Student: The target is the ferredoxin subunit of a bacterial bifunctional 3-phenylpropionate/cinnamic acid dioxygenase, with this sequence: MLRACTVDELPPGESVRIAGPEPIAVFNADGELYAIGDTCSHQDASLADGWLEGCFVECPLHAALFDLRTGLPSCLPAKEAVRTYEVRVEAGVIYVLAEAAGRAEDAA

The starting binder is an antibody Fv: VH: QVQLVQSGAEVKKPGASVKVSCKASGYTFTTRNINWMRQAPGQGLEWMGWISPQILETTYADKFQGRVTFTLDTSISTAYMELSRLRSDDTAVYYCARSSYDYSTAFAYWGQGTLVTVSS VL: DVVMTQSPLSLPVTLGQPASISCRSSQSRVTPGGISALHWYLQKPGQSPQLLIYIASNRASGVPDRFSGSGSGTDFTLKISRVEAEDVGVYYCMQRLKGLRTFGQGTKLEIK

This is the structural model for those sequences.
Amino acid sequence: MLRACTVDELPPGESVRIAGPEPIAVFNADGELYAIGDTCSHQDASLADGWLEGCFVECPLHAALFDLRTGLPSCLPAKEAVRTYEVRVEAGVIYVLAEAAGRAEDAA
Amino acid sequence: QVQLVQSGAEVKKPGASVKVSCKASGYTFTTRNINWMRQAPGQGLEWMGWISPQILETTYADKFQGRVTFTLDTSISTAYMELSRLRSDDTAVYYCARSSYDYSTAFAYWGQGTLVTVSS
Amino acid sequence: DVVMTQSPLSLPVTLGQPASISCRSSQSRVTPGGISALHWYLQKPGQSPQLLIYIASNRASGVPDRFSGSGSGTDFTLKISRVEAEDVGVYYCMQRLKGLRTFGQGTKLEIK
């Protein structure tokens, strides 16, 4: 598990970057936590620096929008998905599971 | 199946408090917010706020700030809405609802509603 | 404060005819990508609301393709290409903006 920050350090509407060889962006979207790969497709842009609105983040270098739930881009020019990661909160600390896909589907 | 089941109807006098429960099943309770809405008789829907079981935070709409409290009992997958200092214009059906990963910020799953009647 | 205005508030329709419902927001969503967090619900008589359309134009699972949504910015429209008896109820738009959710007043659709 990778430590991101405390819950108090990531209020709604904010994001944080976990550095590393494959950096991870963690978002607080209206009280629900999401983690995706931080690197916008084919560019060295940080999605943690992007514009967060609802369940989408816009890459700061171009208008590519990424769905925080799936990592899928919503429009060109970003054609490749970013990886999703599972987020856990333990004792007020936010952790990311680097080995597990974090995408959770609702029961239909 | 995702399901939200609410407590039964309540009749209250002005000045009292009411606490409505919303029991969730069919998903991991701590993964999604519970939103609360109300609907006065013959009128439209009104958003009251949300509680996040994941991070234990709340947001209340300004109209209800100071009178409403959202709480949780995660051991039984249940959210609660308590409204205090009730007035006759608080008579309404109260709903809990949950978002869906498939539908962005839209409310895909709704409880059956709880009628709260405030009368002297 | 965001105000959502629906029109008409009452919509009598002959079976099989089209219907159109307008929703206007007092404030637009400000995002460079143009994503509109505007959703439509149907509340059938005696039931809880059900989601019809999310993000202005996407049908929720199980919603017939005679329902369509359009619009962006401050002006949104829900259309029913051919009204059926099961479409009776009150239609609400809801906007998520800056963490807040605001419903329109509702449009009551009835069969004349």

How does it sit on the target?

Tutor: The structures and binding effects discussed here are all computed, not measured. Numbering runs sequentially along each chain.

VH Asn33, Ser52 and Gln54 hydrogen-bond to the target's backbone between Asp30 and Leu33, while VH Trp50 rests against target Pro12, Asp30 and Gly31. VL Arg29, Arg96 and Arg101 supply salt bridges to the target's acidic Asp30 and Glu53, and VL Ile35 and Ile55 lie against target Phe56.

Student: What does VL Thr31→Leu/Ala37→Leu do?

Tutor: VL Thr31 only grazes target Trp51, Glu53 and Glu58, and VL Ala37 has no consistent contact. The pair is predicted to strengthen binding greatly, giving the best design so far. Both leucines reach target Phe56, and VL Leu31 also meets target Glu53 and Leu65. They probably bury more of this hydrophobic patch, though their contributions cannot be separated.

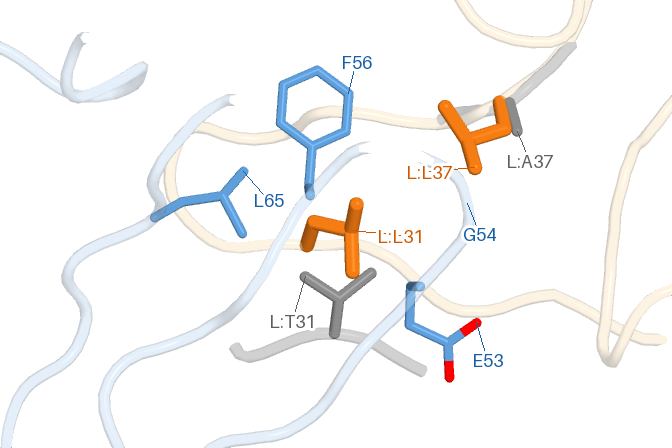
VL Thr31→Leu/Ala37→Leu, with old side chains in gray, new ones in orange, and target Glu53, Gly54, Phe56 and Leu65 in blue. Here and below, any dashes link polar atoms that lie close in one sampled model; the text counts only contacts that most of the models share.

Student: With those leucines kept, what about VH Tyr27→Ile/Asn33→Arg?

Tutor: VH Tyr27 makes no lasting contact, whereas VH Asn33 hydrogen-bonds to target Asp30 and Glu32. This variant scores far below the best design so far and is dropped. It has no reliable pose, but arginine may be too long to reproduce asparagine's bond to the target backbone.

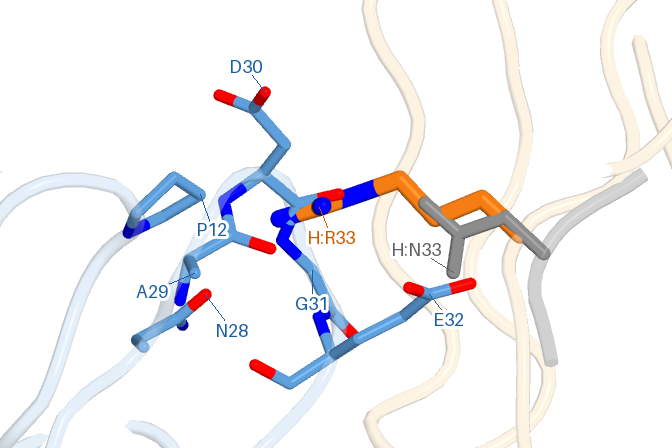
VH Asn33→Arg near target Asp30, Gly31 and Glu32.

Student: And VH Tyr101→Arg?

Tutor: The tyrosine hydrogen-bonds with target Arg69 and lies against it and target Arg103. Predicted binding is essentially unchanged, so tyrosine stays. The arginine's backbone bonds to target Arg69 and Asp106, and it also rests on Asp106, perhaps making up for the lost ring contacts.

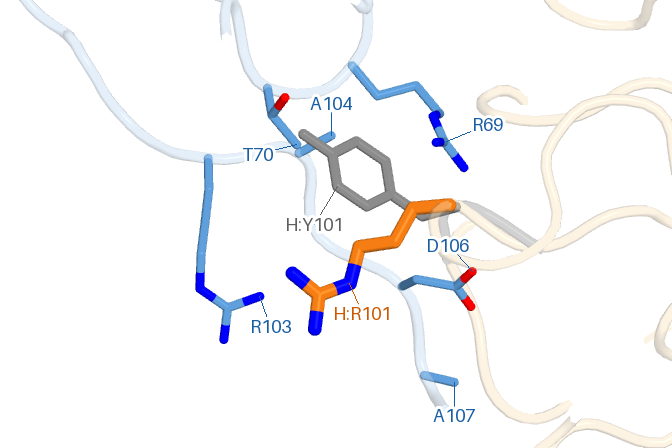
VH Tyr101→Arg with target Arg69, Arg103 and Asp106.

Student: How does VH Ser52→Gln fare?

Tutor: The serine sits against target Gly31 and hydrogen-bonds to its backbone. This replacement alone is predicted to destabilize the complex severely. No dependable pose emerges. Glutamine can form hydrogen bonds too, so the likely problem is its size where the two proteins come so close.

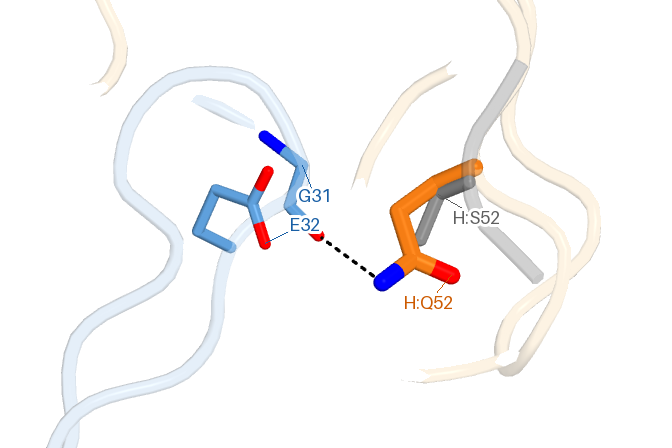
VH Ser52→Gln beside target Gly31 and Glu32.

Student: What happens with VH Asp102→Ser/VL Pro32→Met?

Tutor: VH Asp102 forms a salt bridge with target Arg103, and VL Pro32 nestles against target Glu58, Ala63 and Leu65. The variant is predicted to bind much worse, and its placement is uncertain. Losing the charge pair, the proline's compact rigidity, or both could be responsible.

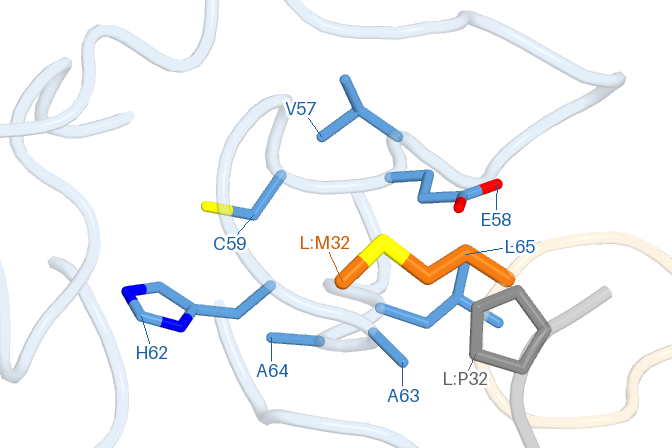
VL Pro32→Met near target Glu58, Ala63 and Leu65.

Student: What about VH Ser104→Arg/VL Leu31→Phe?

Tutor: The serine brushes target Cys55, Phe56 and Arg69, while the leucine contacts target Glu53, Phe56 and Leu65. Together the replacements are predicted to weaken binding. The arginine gains a salt bridge to target Asp67 but approaches the positive target Arg69, and the phenylalanine loses the Phe56 contact. Repulsion or poorer packing may outweigh the new bridge.

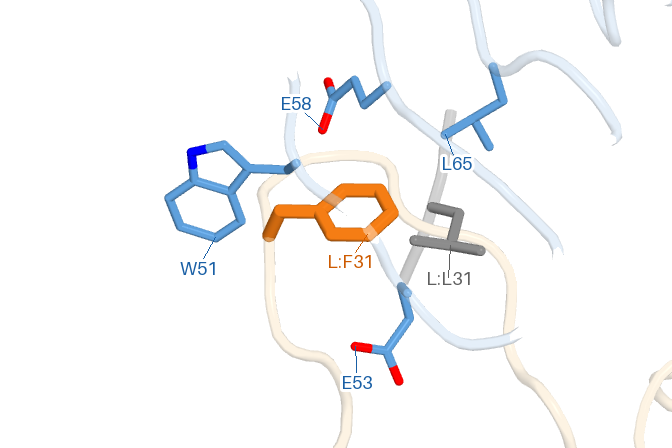
VL Leu31→Phe among target Trp51, Glu53, Glu58 and Leu65.

Student: And VH Asn33→Gly/VL Pro32→Leu?

Tutor: The asparagine bonds to target Asp30 and Glu32, and the proline fits against target Glu58, Ala63 and Leu65. The pair scores far below the best design so far, with no trustworthy pose to inspect. Glycine has no side chain to bond with, and leucine lacks proline's ring constraint, so either loop might loosen.

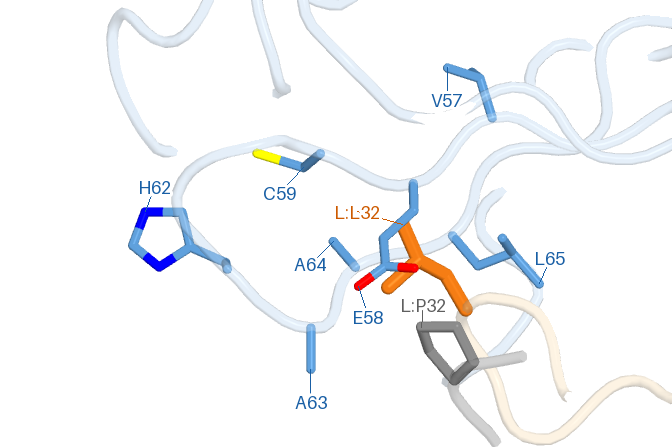
VL Pro32→Leu with target Glu58, Ala63 and Leu65.

Student: What comes of VH Gln54→Leu/Arg98→Phe?

Tutor: VH Gln54 touches target Leu33 and bonds to its backbone, while VH Arg98 scarcely reaches target Ala108. Binding is predicted to weaken sharply. The new contacts are unresolved, but leucine's side chain cannot make that hydrogen bond, and removing the arginine could disturb the base of CDR-H3.

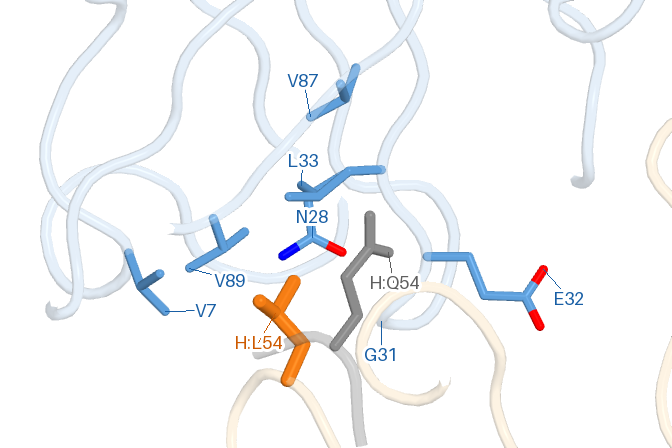
VH Gln54→Leu near target Val7, Leu33, Val87 and Val89.

Student: How about VL Pro32→Phe/Leu37→Arg?

Tutor: VL Pro32 meets target Glu58, Ala63 and Leu65, and VL Leu37 leans on target Phe56. This variant is predicted to bind far worse and cannot be placed with confidence. A bulky ring may crowd the proline's site, and a charge may be costly beside Phe56.

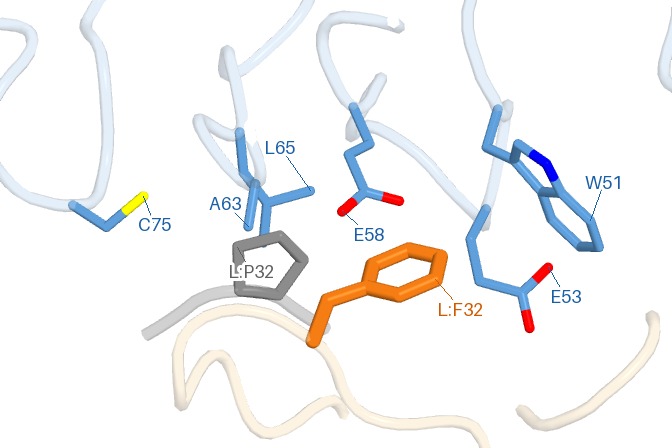
VL Pro32→Phe among target Trp51, Glu58, Ala63 and Leu65.

Student: And VH Arg98→Trp/VL Pro32→Arg?

Tutor: VH Arg98 only skims target Ala108, while the proline has its contacts with target Glu58, Ala63 and Leu65. The combination is predicted to destabilize the complex greatly. Without a credible pose the cause is unclear, but any attraction between the new arginine and Glu58 appears insufficient.

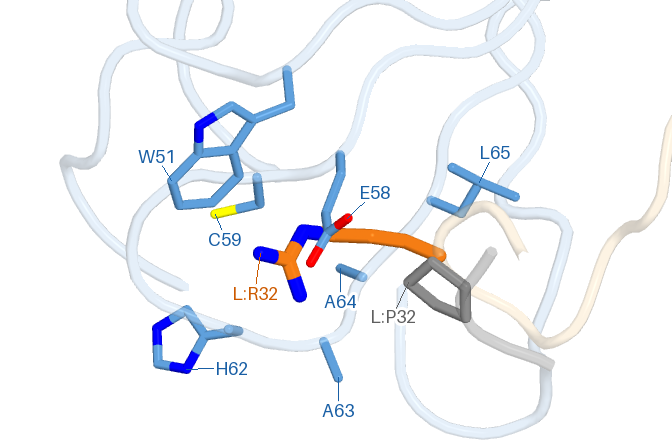
VL Pro32→Arg near target Glu58, His62, Ala63 and Leu65.

Student: What does VH Asn33→Arg/Tyr101→Glu give?

Tutor: The asparagine bonds to target Asp30 and Glu32, and the tyrosine lies against target Arg69 and Arg103. The variant scores far below the best design so far, which still carries just the two leucine replacements. Its pose is uncertain. Every variant replacing VH Asn33 fares badly, suggesting that it matters, although each includes another change.

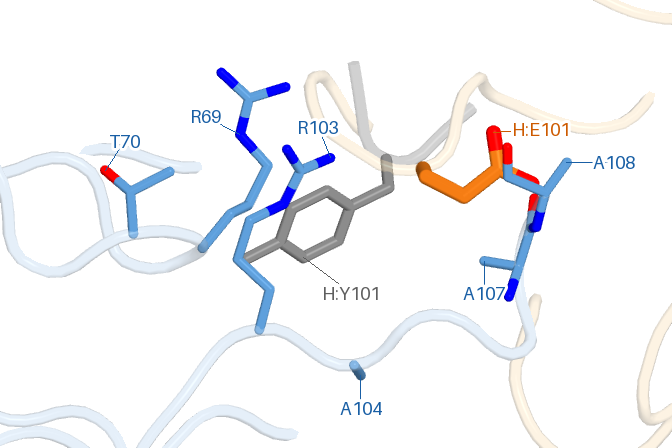
VH Tyr101→Glu beside target Arg69, Thr70 and Arg103.

Student: What about VL Arg96→Tyr?

Tutor: The arginine forms salt bridges with target Asp30 and Glu53 and touches target Gly54. Tyrosine is predicted to strengthen binding and is carried forward. It lies against all three residues, hydrogen-bonding to Asp30 and the Gly54 backbone. Elsewhere, the VL Lys98 backbone gains a bond to target Glu53, while VH Tyr101 loses one to the backbone of target Arg69. A snug ring with a hydroxyl seems to be worth more here than the salt bridges.

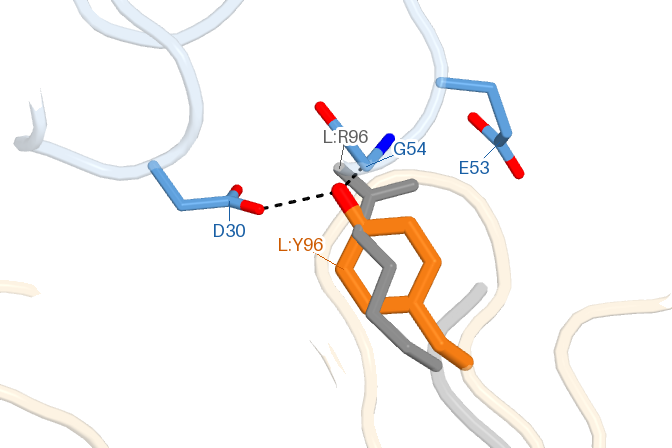
VL Arg96→Tyr with target Asp30, Glu53 and Gly54.

Student: On that background, how does VH Ile55→Asn/VL Leu37→Phe do?

Tutor: The isoleucine contacts target Val7, Gly31 and Leu33, and the leucine now touches target Glu53 and Phe56. The variant is predicted to bind much worse. The asparagine bonds to the Gly31 backbone but gives up Leu33. The phenylalanine adds target Gly54, yet VH Thr105 loses that contact and VL Ile55 loses Phe56. Disrupted packing at either site could explain the result.

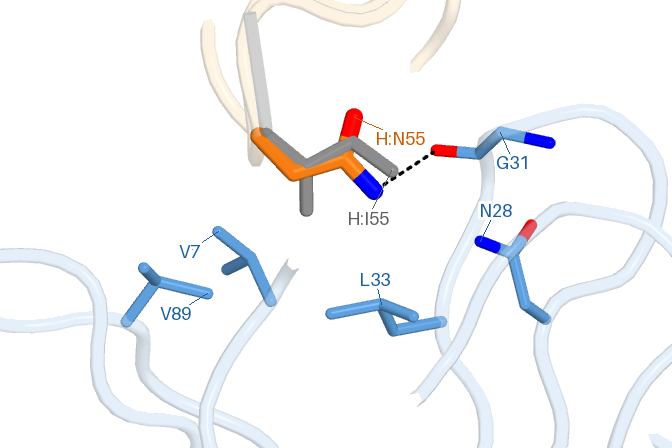
VH Ile55→Asn near target Val7, Gly31 and Leu33.

Student: And VH Arg32→Gln/Asp102→Tyr?

Tutor: In the best design so far, VH Arg32 only lightly touches target Glu32 and Tyr34, as VH Asp102 does target Arg69. The pair is predicted to weaken binding greatly. The glutamine grazes Glu32 and the tyrosine rests on target Thr70, but these contacts do not explain so large a loss.

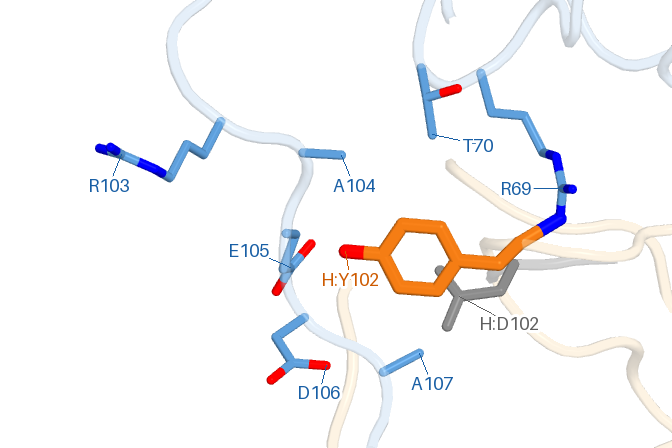
VH Asp102→Tyr beside target Arg69, Thr70 and Arg103.

Student: What happens with VH Ile55→Thr/Glu57→Gln?

Tutor: The isoleucine lies against target Val7, Gly31 and Leu33, and the glutamate sits near target Asp8, another negative charge. This variant scores above the best design so far, and both replacements are kept. The threonine retains Val7 and Leu33. The glutamine touches target Val7 and Pro12 and hydrogen-bonds to target Asn28 and the backbone of Val7 and Leu10. Exchanging repulsion for hydrogen bonds plausibly helps, though neither replacement is tested alone.

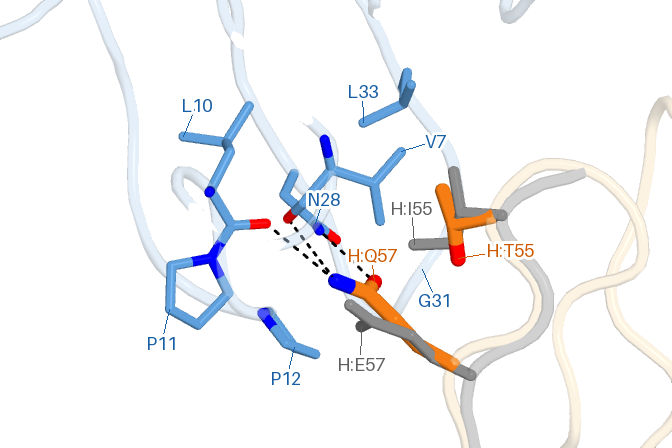
VH Ile55→Thr/Glu57→Gln with target Val7, Leu10, Pro12, Asn28 and Leu33.

Student: Which design is best overall?

Tutor: The one combining VH Ile55→Thr/Glu57→Gln with VL Thr31→Leu/Ala37→Leu/Arg96→Tyr. Its interface is modelled confidently, and it is predicted to bind far better than the start: VH: QVQLVQSGAEVKKPGASVKVSCKASGYTFTTRNINWMRQAPGQGLEWMGWISPQTLQTTYADKFQGRVTFTLDTSISTAYMELSRLRSDDTAVYYCARSSYDYSTAFAYWGQGTLVTVSS VL: DVVMTQSPLSLPVTLGQPASISCRSSQSRVLPGGISLLHWYLQKPGQSPQLLIYIASNRASGVPDRFSGSGSGTDFTLKISRVEAEDVGVYYCMQYLKGLRTFGQGTKLEIK

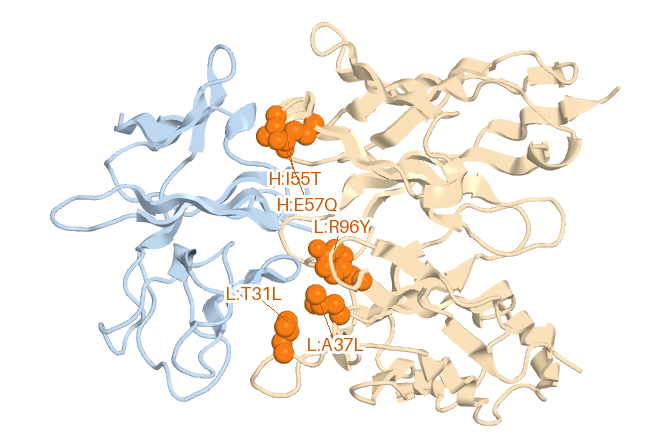
The final complex, with the target pale blue, the binder pale orange, and side chains differing from the start as orange spheres.

Student: So what does this target want from a binder?

Tutor: The predictions favor hydrophobic cover over target Phe56 and Leu65, with leucines at VL 31 and 37 and a compact proline at VL 32. At VL 96 they favor tyrosine over arginine, despite the acidic surroundings.

Along the target backbone from Asp30 to Leu33, they favor closely fitting polar side chains: VH Asn33, Gln54 and the small Ser52, which has the most direct evidence. Nearby, the preferred pairing is a VH 55 side chain that still reaches target Val7 and Leu33, such as threonine, with a neutral hydrogen-bonding glutamine at VH 57. VH 101, facing target Arg69, accepts tyrosine or arginine.

They argue against lengthening VH Ser52. Less certainly, since those replacements come in pairs, they also discourage changing VH Asn33, Arg98, Asp102 or VL Pro32, and swapping the two VL leucines for aromatic or charged residues.